# Editing a minibinder against RidA

The starting design is a 66-residue minibinder that lays its strands and loops across a mostly helical patch of the bacterial enamine deaminase RidA. All structures and binding effects here are computed estimates that still need experimental confirmation.

Target sequence: MTTKQLITSGSKWEPLLGYSRAVVAGNTVYVSGTCGVEADGSVAPDMYGQARRALQIINDALAQAGAGMKDVVRTRIFVTDASKFDDIAKAHGEIFGEIRPATTIVEVSKLVDAAFMVEIEAVAVL

Starting binder: RKLRGYEPVDFETDKKYKTKEDLLEEAYEYARELYGDDYEPDEDFTVASNLKYPNVFVWVYMRRKQ

The predicted pose of the binder on its target:
Amino acid sequence: MTTKQLITSGSKWEPLLGYSRAVVAGNTVYVSGTCGVEADGSVAPDMYGQARRALQIINDALAQAGAGMKDVVRTRIFVTDASKFDDIAKAHGEIFGEIRPATTIVEVSKLVDAAFMVEIEAVAVL
Amino acid sequence: RKLRGYEPVDFETDKKYKTKEDLLEEAYEYARELYGDDYEPDEDFTVASNLKYPNVFVWVYMRRKQ
Repeated sequence: MTTKQLITSGSKWEPLLGYSRAVVAGNTVYVSGTCGVEADGSVAPDMYGQARRALQIINDALAQAGAGMKDVVRTRIFVTDASKFDDIAKAHGEIFGEIRPATTIVEVSKLVDAAFMVEIEAVAVL
Repeated sequence: RKLRGYEPVDFETDKKYKTKEDLLEEAYEYARELYGDDYEPDEDFTVASNLKYPNVFVWVYMRRKQ
């Protein structure tokens, strides 16, 4: 039987939608899809800035689970404009250039807020 | 396992570094100056940007010494 631990960010949407910031299942940490929202609720004006902030939030969630970016084995990246691939390559490469997780990047029609250009989910193994 | 009581610090610079170790040393000193002697960096959670890229930054997580 796999033991599960729920990691919360304190957001009211977690109990309302029934999701967690991250879930630890055995030796594996699943970090929910994350958009680059700053502490004041704003987002950067470009995809690079949003991606970098999203990765920072993912790292914070991993740290709560006792993991780090070095443990990440999978990222999935959902963008609203695939022509901005260079922004993703830069943000992702700055963090993962040596870690090199299994990565998916795809374009989607919309994210939950029109201001969001990128959403990233991650899986880490301890 | 309880949640960590860590204080995040974002160190960013235009300076170039030859090694990641030199970058980390400067980032840790910056973070110590912000938080004083009661705190120390938790090196296990530190994230340093890849030096092959022009943006150089470190995310440091400070914990209270005990």

On the binder's third strand, F57, W59 and Y61 cover a surface running from target R52, E94 and I95 to N59 and D60. Binder D10 and E12 form salt bridges with target R52, while the binder loop carrying F45, V47, N50, Y53 and N55 stretches from target A63 to E94.

## The central loop and nearby strands

Step 1 is V47->S, at a loop valine that rests on target I95. With this edit, the binder is predicted to bind far worse than the starting design. No reliable bound arrangement emerges, so I can only suggest that the lost hydrophobic contact matters in this sequence context.

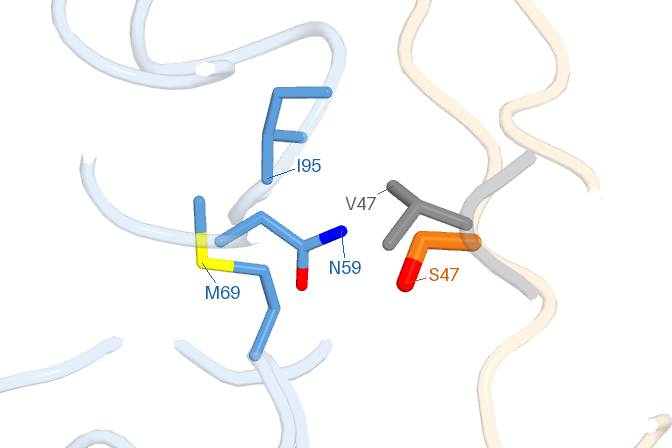
V47->S overlaid on the earlier pose near target N59, M69 and I95, with the old side chain gray, the new one orange and target residues blue. Here and below, any dashes link polar atoms that lie close in one sampled model; some don't hold up in repeat predictions, and the text doesn't count them.

Step 2 is E7->K, at a first-strand position with no lasting target contact. The prediction is an improvement, and this becomes the running best. K7 makes no lasting contact either, but binder K2 now hydrogen-bonds to target Q5 and touches Q64 and A65, while binder L3 leaves Q64. The charge reversal may act indirectly, through the binder's N-terminus.

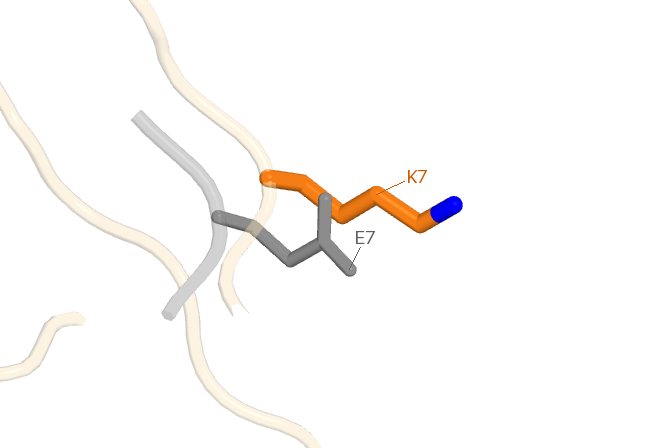
E7->K, with no target residue near enough to draw.

Step 3 is Y61->Q, replacing a tyrosine that hydrogen-bonds to target N59 and D60. Relative to the running best, predicted binding is about unchanged, so Y61 stays. Glutamine keeps a bond to D60 and touches target A63, which may cover for the missing ring. The N-terminal contacts also rearrange.

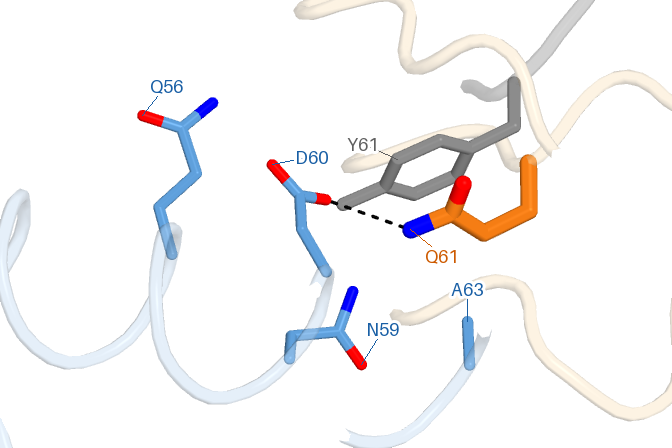
Y61->Q beside target Q56, N59, D60 and A63.

Step 4 is N50->P, where the asparagine shares a backbone hydrogen bond with target E94. If this edit is made, the binder is expected to bind worse. Proline still touches E94, but the backbone bond disappears, as do binder N55's bonds to target Y48 and E94. Proline has no amide hydrogen and restricts the backbone, which probably unsettles the loop.

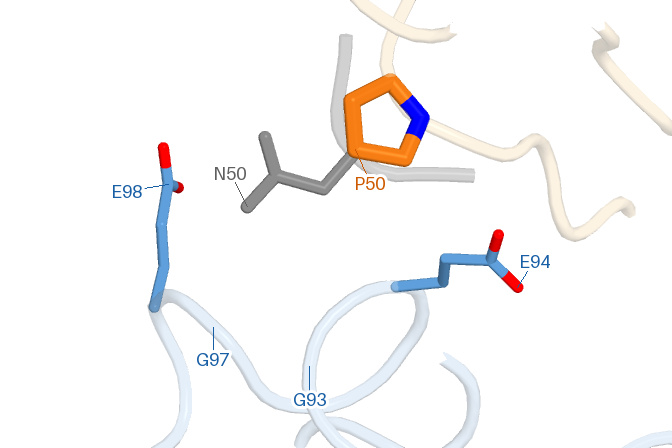
N50->P near target G93, E94, G97 and E98.

Step 5 is L3->F/Y53->K/Y61->Q. In the running best, L3 meets target A63, Y53 lies on target G93 and E94, and Y61 bonds to target N59 and D60. The computed result is a large regression, without a dependable pose. Since Y61->Q alone is about neutral, suspicion falls on the other two edits or the combination.

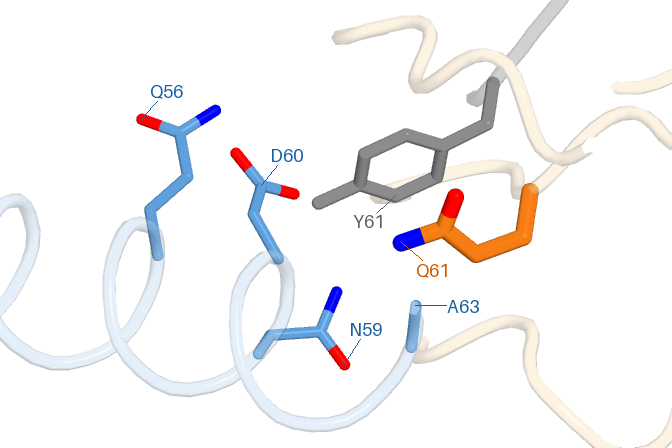
Y61->Q with target Q56, N59, D60 and A63.

Step 6 is F45->V/V47->S/V56->S. F45 sits on target A63, V47 now only grazes target N59, M69 and I95, and V56 has no steady partner. Relative to the running best, predicted binding improves greatly, and all three edits are carried forward with K7.

V45 nestles against target A63, G66 and A67, and both its backbone and S47 hydrogen-bond to target N59. Binder R1 and R4 gain backbone bonds to target Q5 and Q64, respectively, as binder K2 lets go. Notice that V47->S is the very edit that fares badly in step 1. Perhaps a smaller residue at 45 lets the loop settle where serine can reach N59, but K7 and S56 also differ, so no single edit gets the credit.

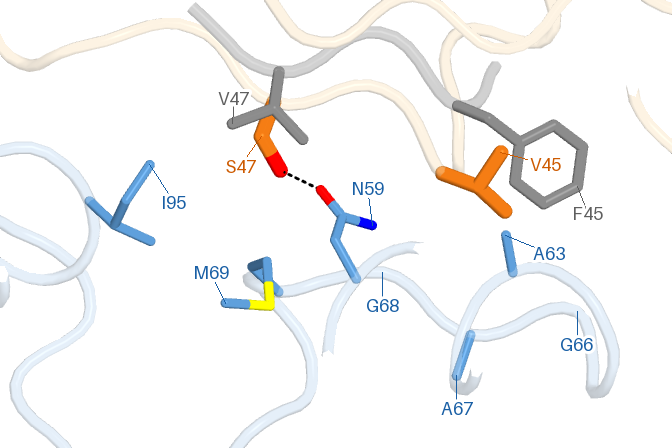
F45->V/V47->S among target N59, A63, G66, A67, M69 and I95.

## Around target R52 and N59

Step 7 is D10->T/N55->K/Y61->S. Here D10 hydrogen-bonds to target Q56, N55 to target Y48 and E94, and Y61 to target D60 while covering N59 and A63. With these edits, the binder is predicted to bind far worse. T10 keeps its bond, but K55 finds no stable partner, S61 only brushes the surface, and V45 loses its bond to target N59. The losses at 55 and 61 look the likelier causes.

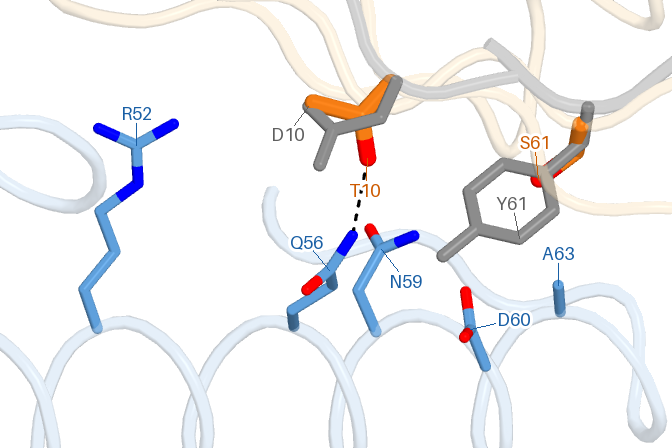
Y61->S/D10->T with target R52, Q56, N59, D60 and A63.

Step 8 is E12->Q, at the glutamate salt-bridged to target R52. The prediction shows essentially no change from the running best, which keeps E12. Glutamine hydrogen-bonds to R52, suggesting that a neutral polar partner is enough here.

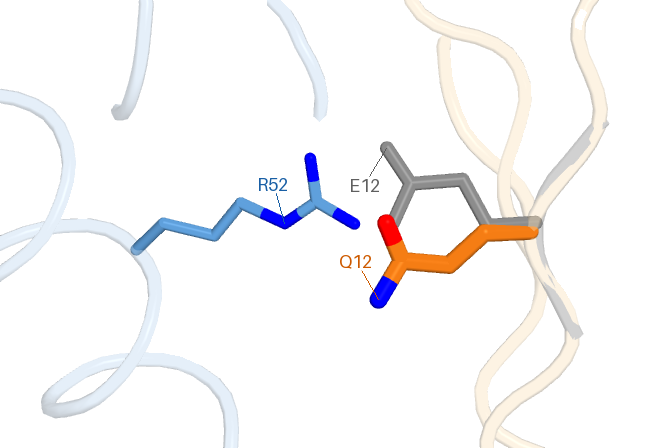
E12->Q next to target R52.

Step 9 is S47->D, at the serine bonded to target N59. Against the running best, modelled binding deteriorates sharply, and the binder cannot be placed with confidence. Aspartate probably pays heavily for shedding water so close to the nonpolar target residues M69 and I95.

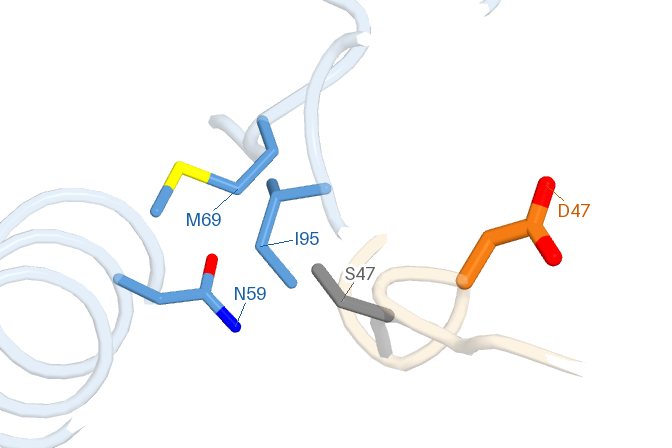
S47->D near target N59, M69 and I95.

Step 10 is V45->E, at the valine tucked against target A63, G66 and A67. If this edit is made, the binder is expected to bind far worse. There is no trustworthy pose to inspect, but a patch of alanine and glycine presumably offers little to compensate a buried charge.

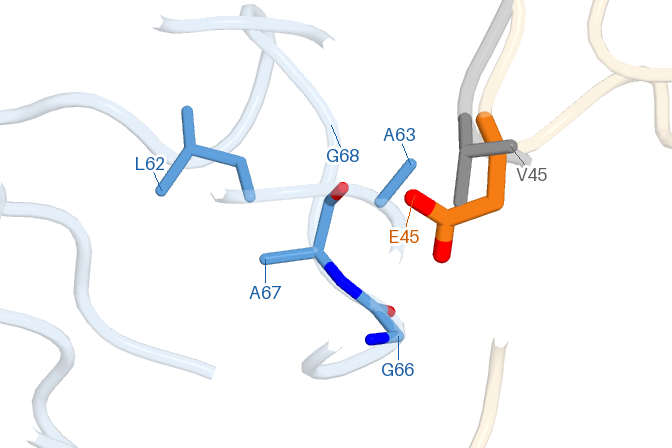
V45->E overlaid on the earlier pose, by target L62, A63, G66, A67 and G68.

Step 11 is V45->K/S47->F/Y53->A. V45 occupies that same patch, S47 bonds to target N59, and Y53 covers target K90, G93 and E94. The computed outcome is a large regression, again with no settled pose. Charge at 45, bulk at 47 and the missing ring at 53 could each contribute.

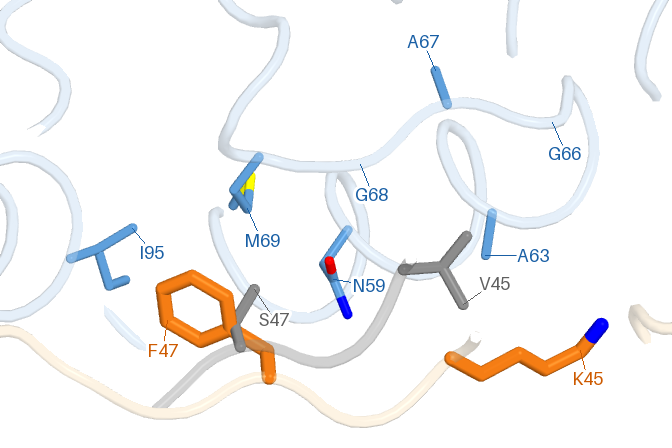
V45->K/S47->F with target N59, A63, G66, A67, M69 and I95.

Step 12 is E12->D, shortening the side chain paired with target R52. Relative to the running best, predicted binding holds about level, and E12 stays. Aspartate keeps the salt bridge, probably because the long, flexible arginine can adjust.

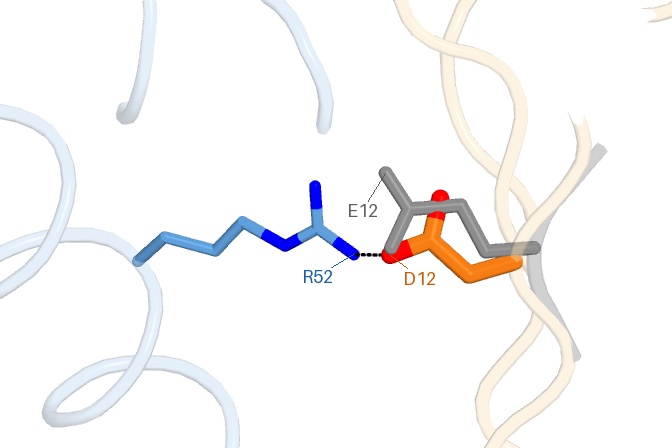
E12->D next to target R52.

## The aromatic face and its flanking loops

Step 13 is K20->M/Y53->M/W59->Y. K20, on the binder's helix, forms a salt bridge with target E98. Y53 covers target K90, G93 and E94, and W59 spans target L55, Q56, N59 and I95. With these edits, the binder is predicted to bind far worse.

M20 loses the salt bridge, and M53 keeps only K90 and E94. Y59 hydrogen-bonds to target R52 and touches Q56, but gives up L55, N59 and I95. The new polar bonds may be a poor trade for tryptophan's broad packing, though the three edits cannot be separated.

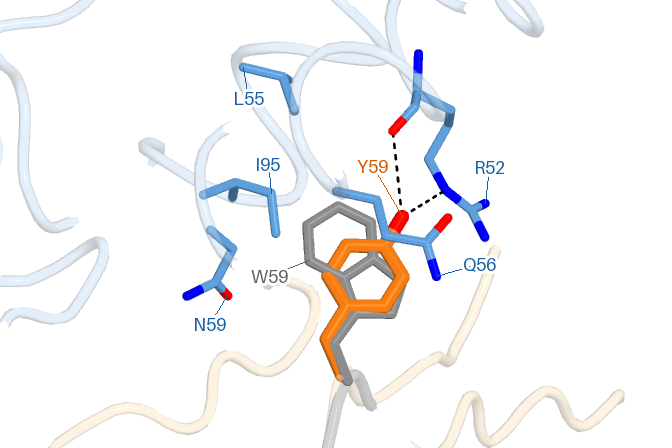
W59->Y among target R52, L55, Q56, N59 and I95.

Step 14 is R4->Q/E12->W/F57->N. R4 lies along target Q64 and G66, E12 pairs with target R52, and F57 presses on target R52, E94 and I95. The prediction is a large regression, with no convincing complex. One plausible cause is that R52 loses its polar partner and its aromatic neighbour together.

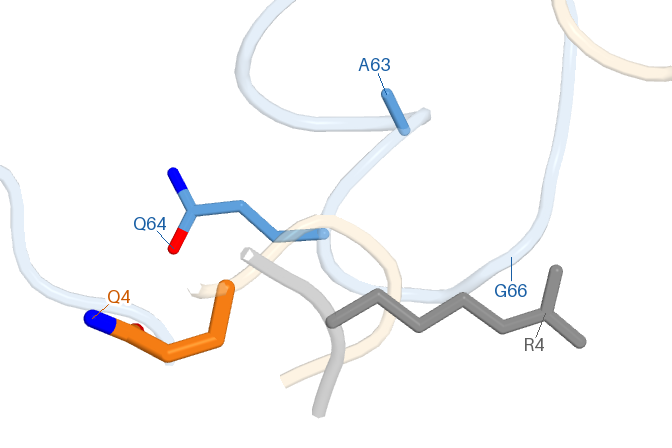
R4->Q overlaid on the earlier pose, near target A63, Q64 and G66.

Step 15 is L3->K/Y6->Q/F57->R. L3 touches target Q5 and I7, Y6 touches target A63, and F57 sits on target R52, E94 and I95. Compared with the running best, modelled binding deteriorates greatly, and the pose is uncertain. All three edits swap a packing side chain for a polar or charged one, and R57 may also repel target R52.

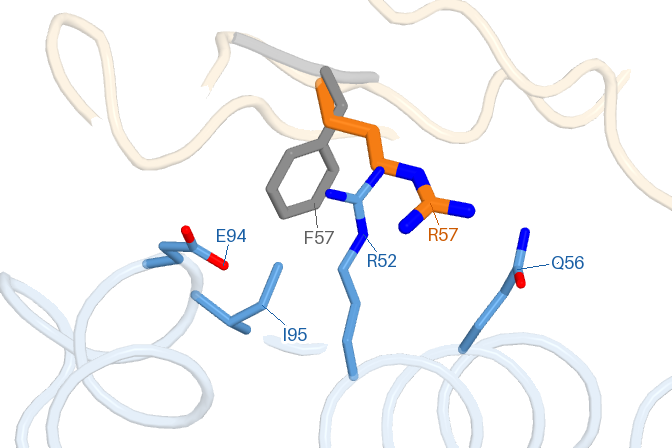
F57->R overlaid on the earlier pose, with target R52, Q56, E94 and I95.

Step 16 is V45->Q/S47->F/Y53->A. It changes both loop residues bonded to target N59, plus the ring over target K90, G93 and E94. If these edits are made, the binder is expected to bind far worse. Q45 retains only target A63 and A53 only target E94, while F47 reaches target M69 and I95. Both loop bonds to N59 are gone, and neither the new packing nor polar contacts gained elsewhere appear to repay the combined losses.

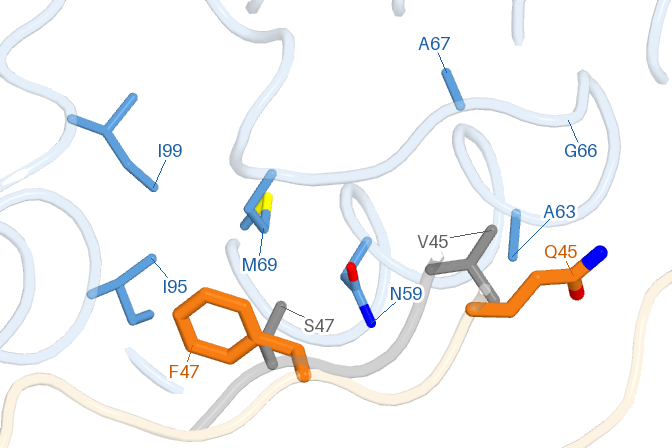
V45->Q/S47->F with target N59, A63, G66, A67, M69 and I95.

Step 17 is S47->E/S49->E/Y61->M. S47 bonds to target N59, S49 skims target E94, and Y61 bonds to target D60. The computed result is a large regression, without a reliable pose. Possible reasons are an acid at 47, as in step 9, repulsion between binder E49 and target E94, and loss of the tyrosine hydroxyl.

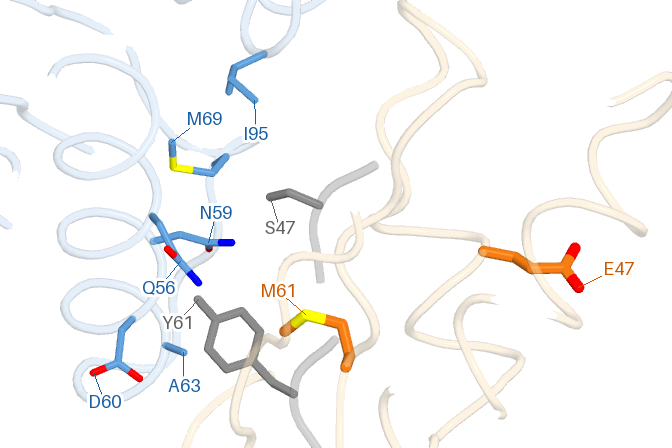
Y61->M/S47->E with target Q56, N59, D60, A63, M69 and I95.

## The interface as a whole

The overall best is the design from step 6, carrying E7->K/F45->V/V47->S/V56->S. It is predicted to bind far better than the start, with a confidently modelled interface.

Final binder: RKLRGYKPVDFETDKKYKTKEDLLEEAYEYARELYGDDYEPDEDVTSASNLKYPNSFVWVYMRRKQ

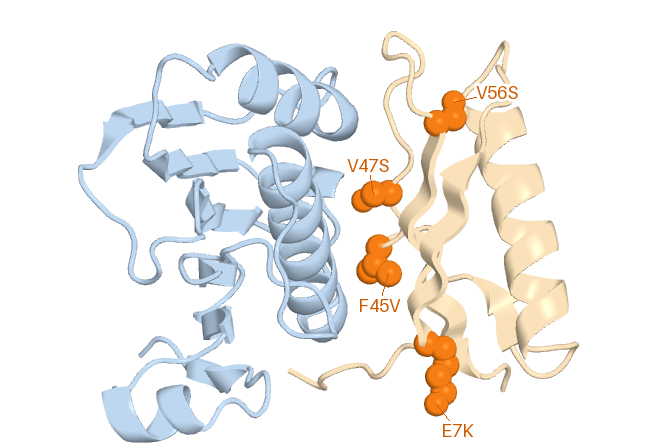
The final complex, with the target pale blue, the binder pale orange and side chains that differ from the start as orange spheres.

The predictions favor an aromatic core, with binder F57 and W59 over target R52, L55 and I95, and binder Y53 over target K90, G93 and E94, although these positions are only tested in combinations. They also favor a compact nonpolar residue at binder 45 together with serine at 47, both bonded to target N59. Binder N50 and N55 supply hydrogen bonds to target E94, and lysine is preferred to glutamate at binder 7 despite making no steady contact.

There is latitude at binder 12, where E, D and Q all engage target R52, and apparently at binder 61, where Y and Q both bond to target D60 in the earlier design. The predictions argue against acids at binder 45 or 47 and proline at 50, and against combinations that crowd this loop or strip away the aromatic packing.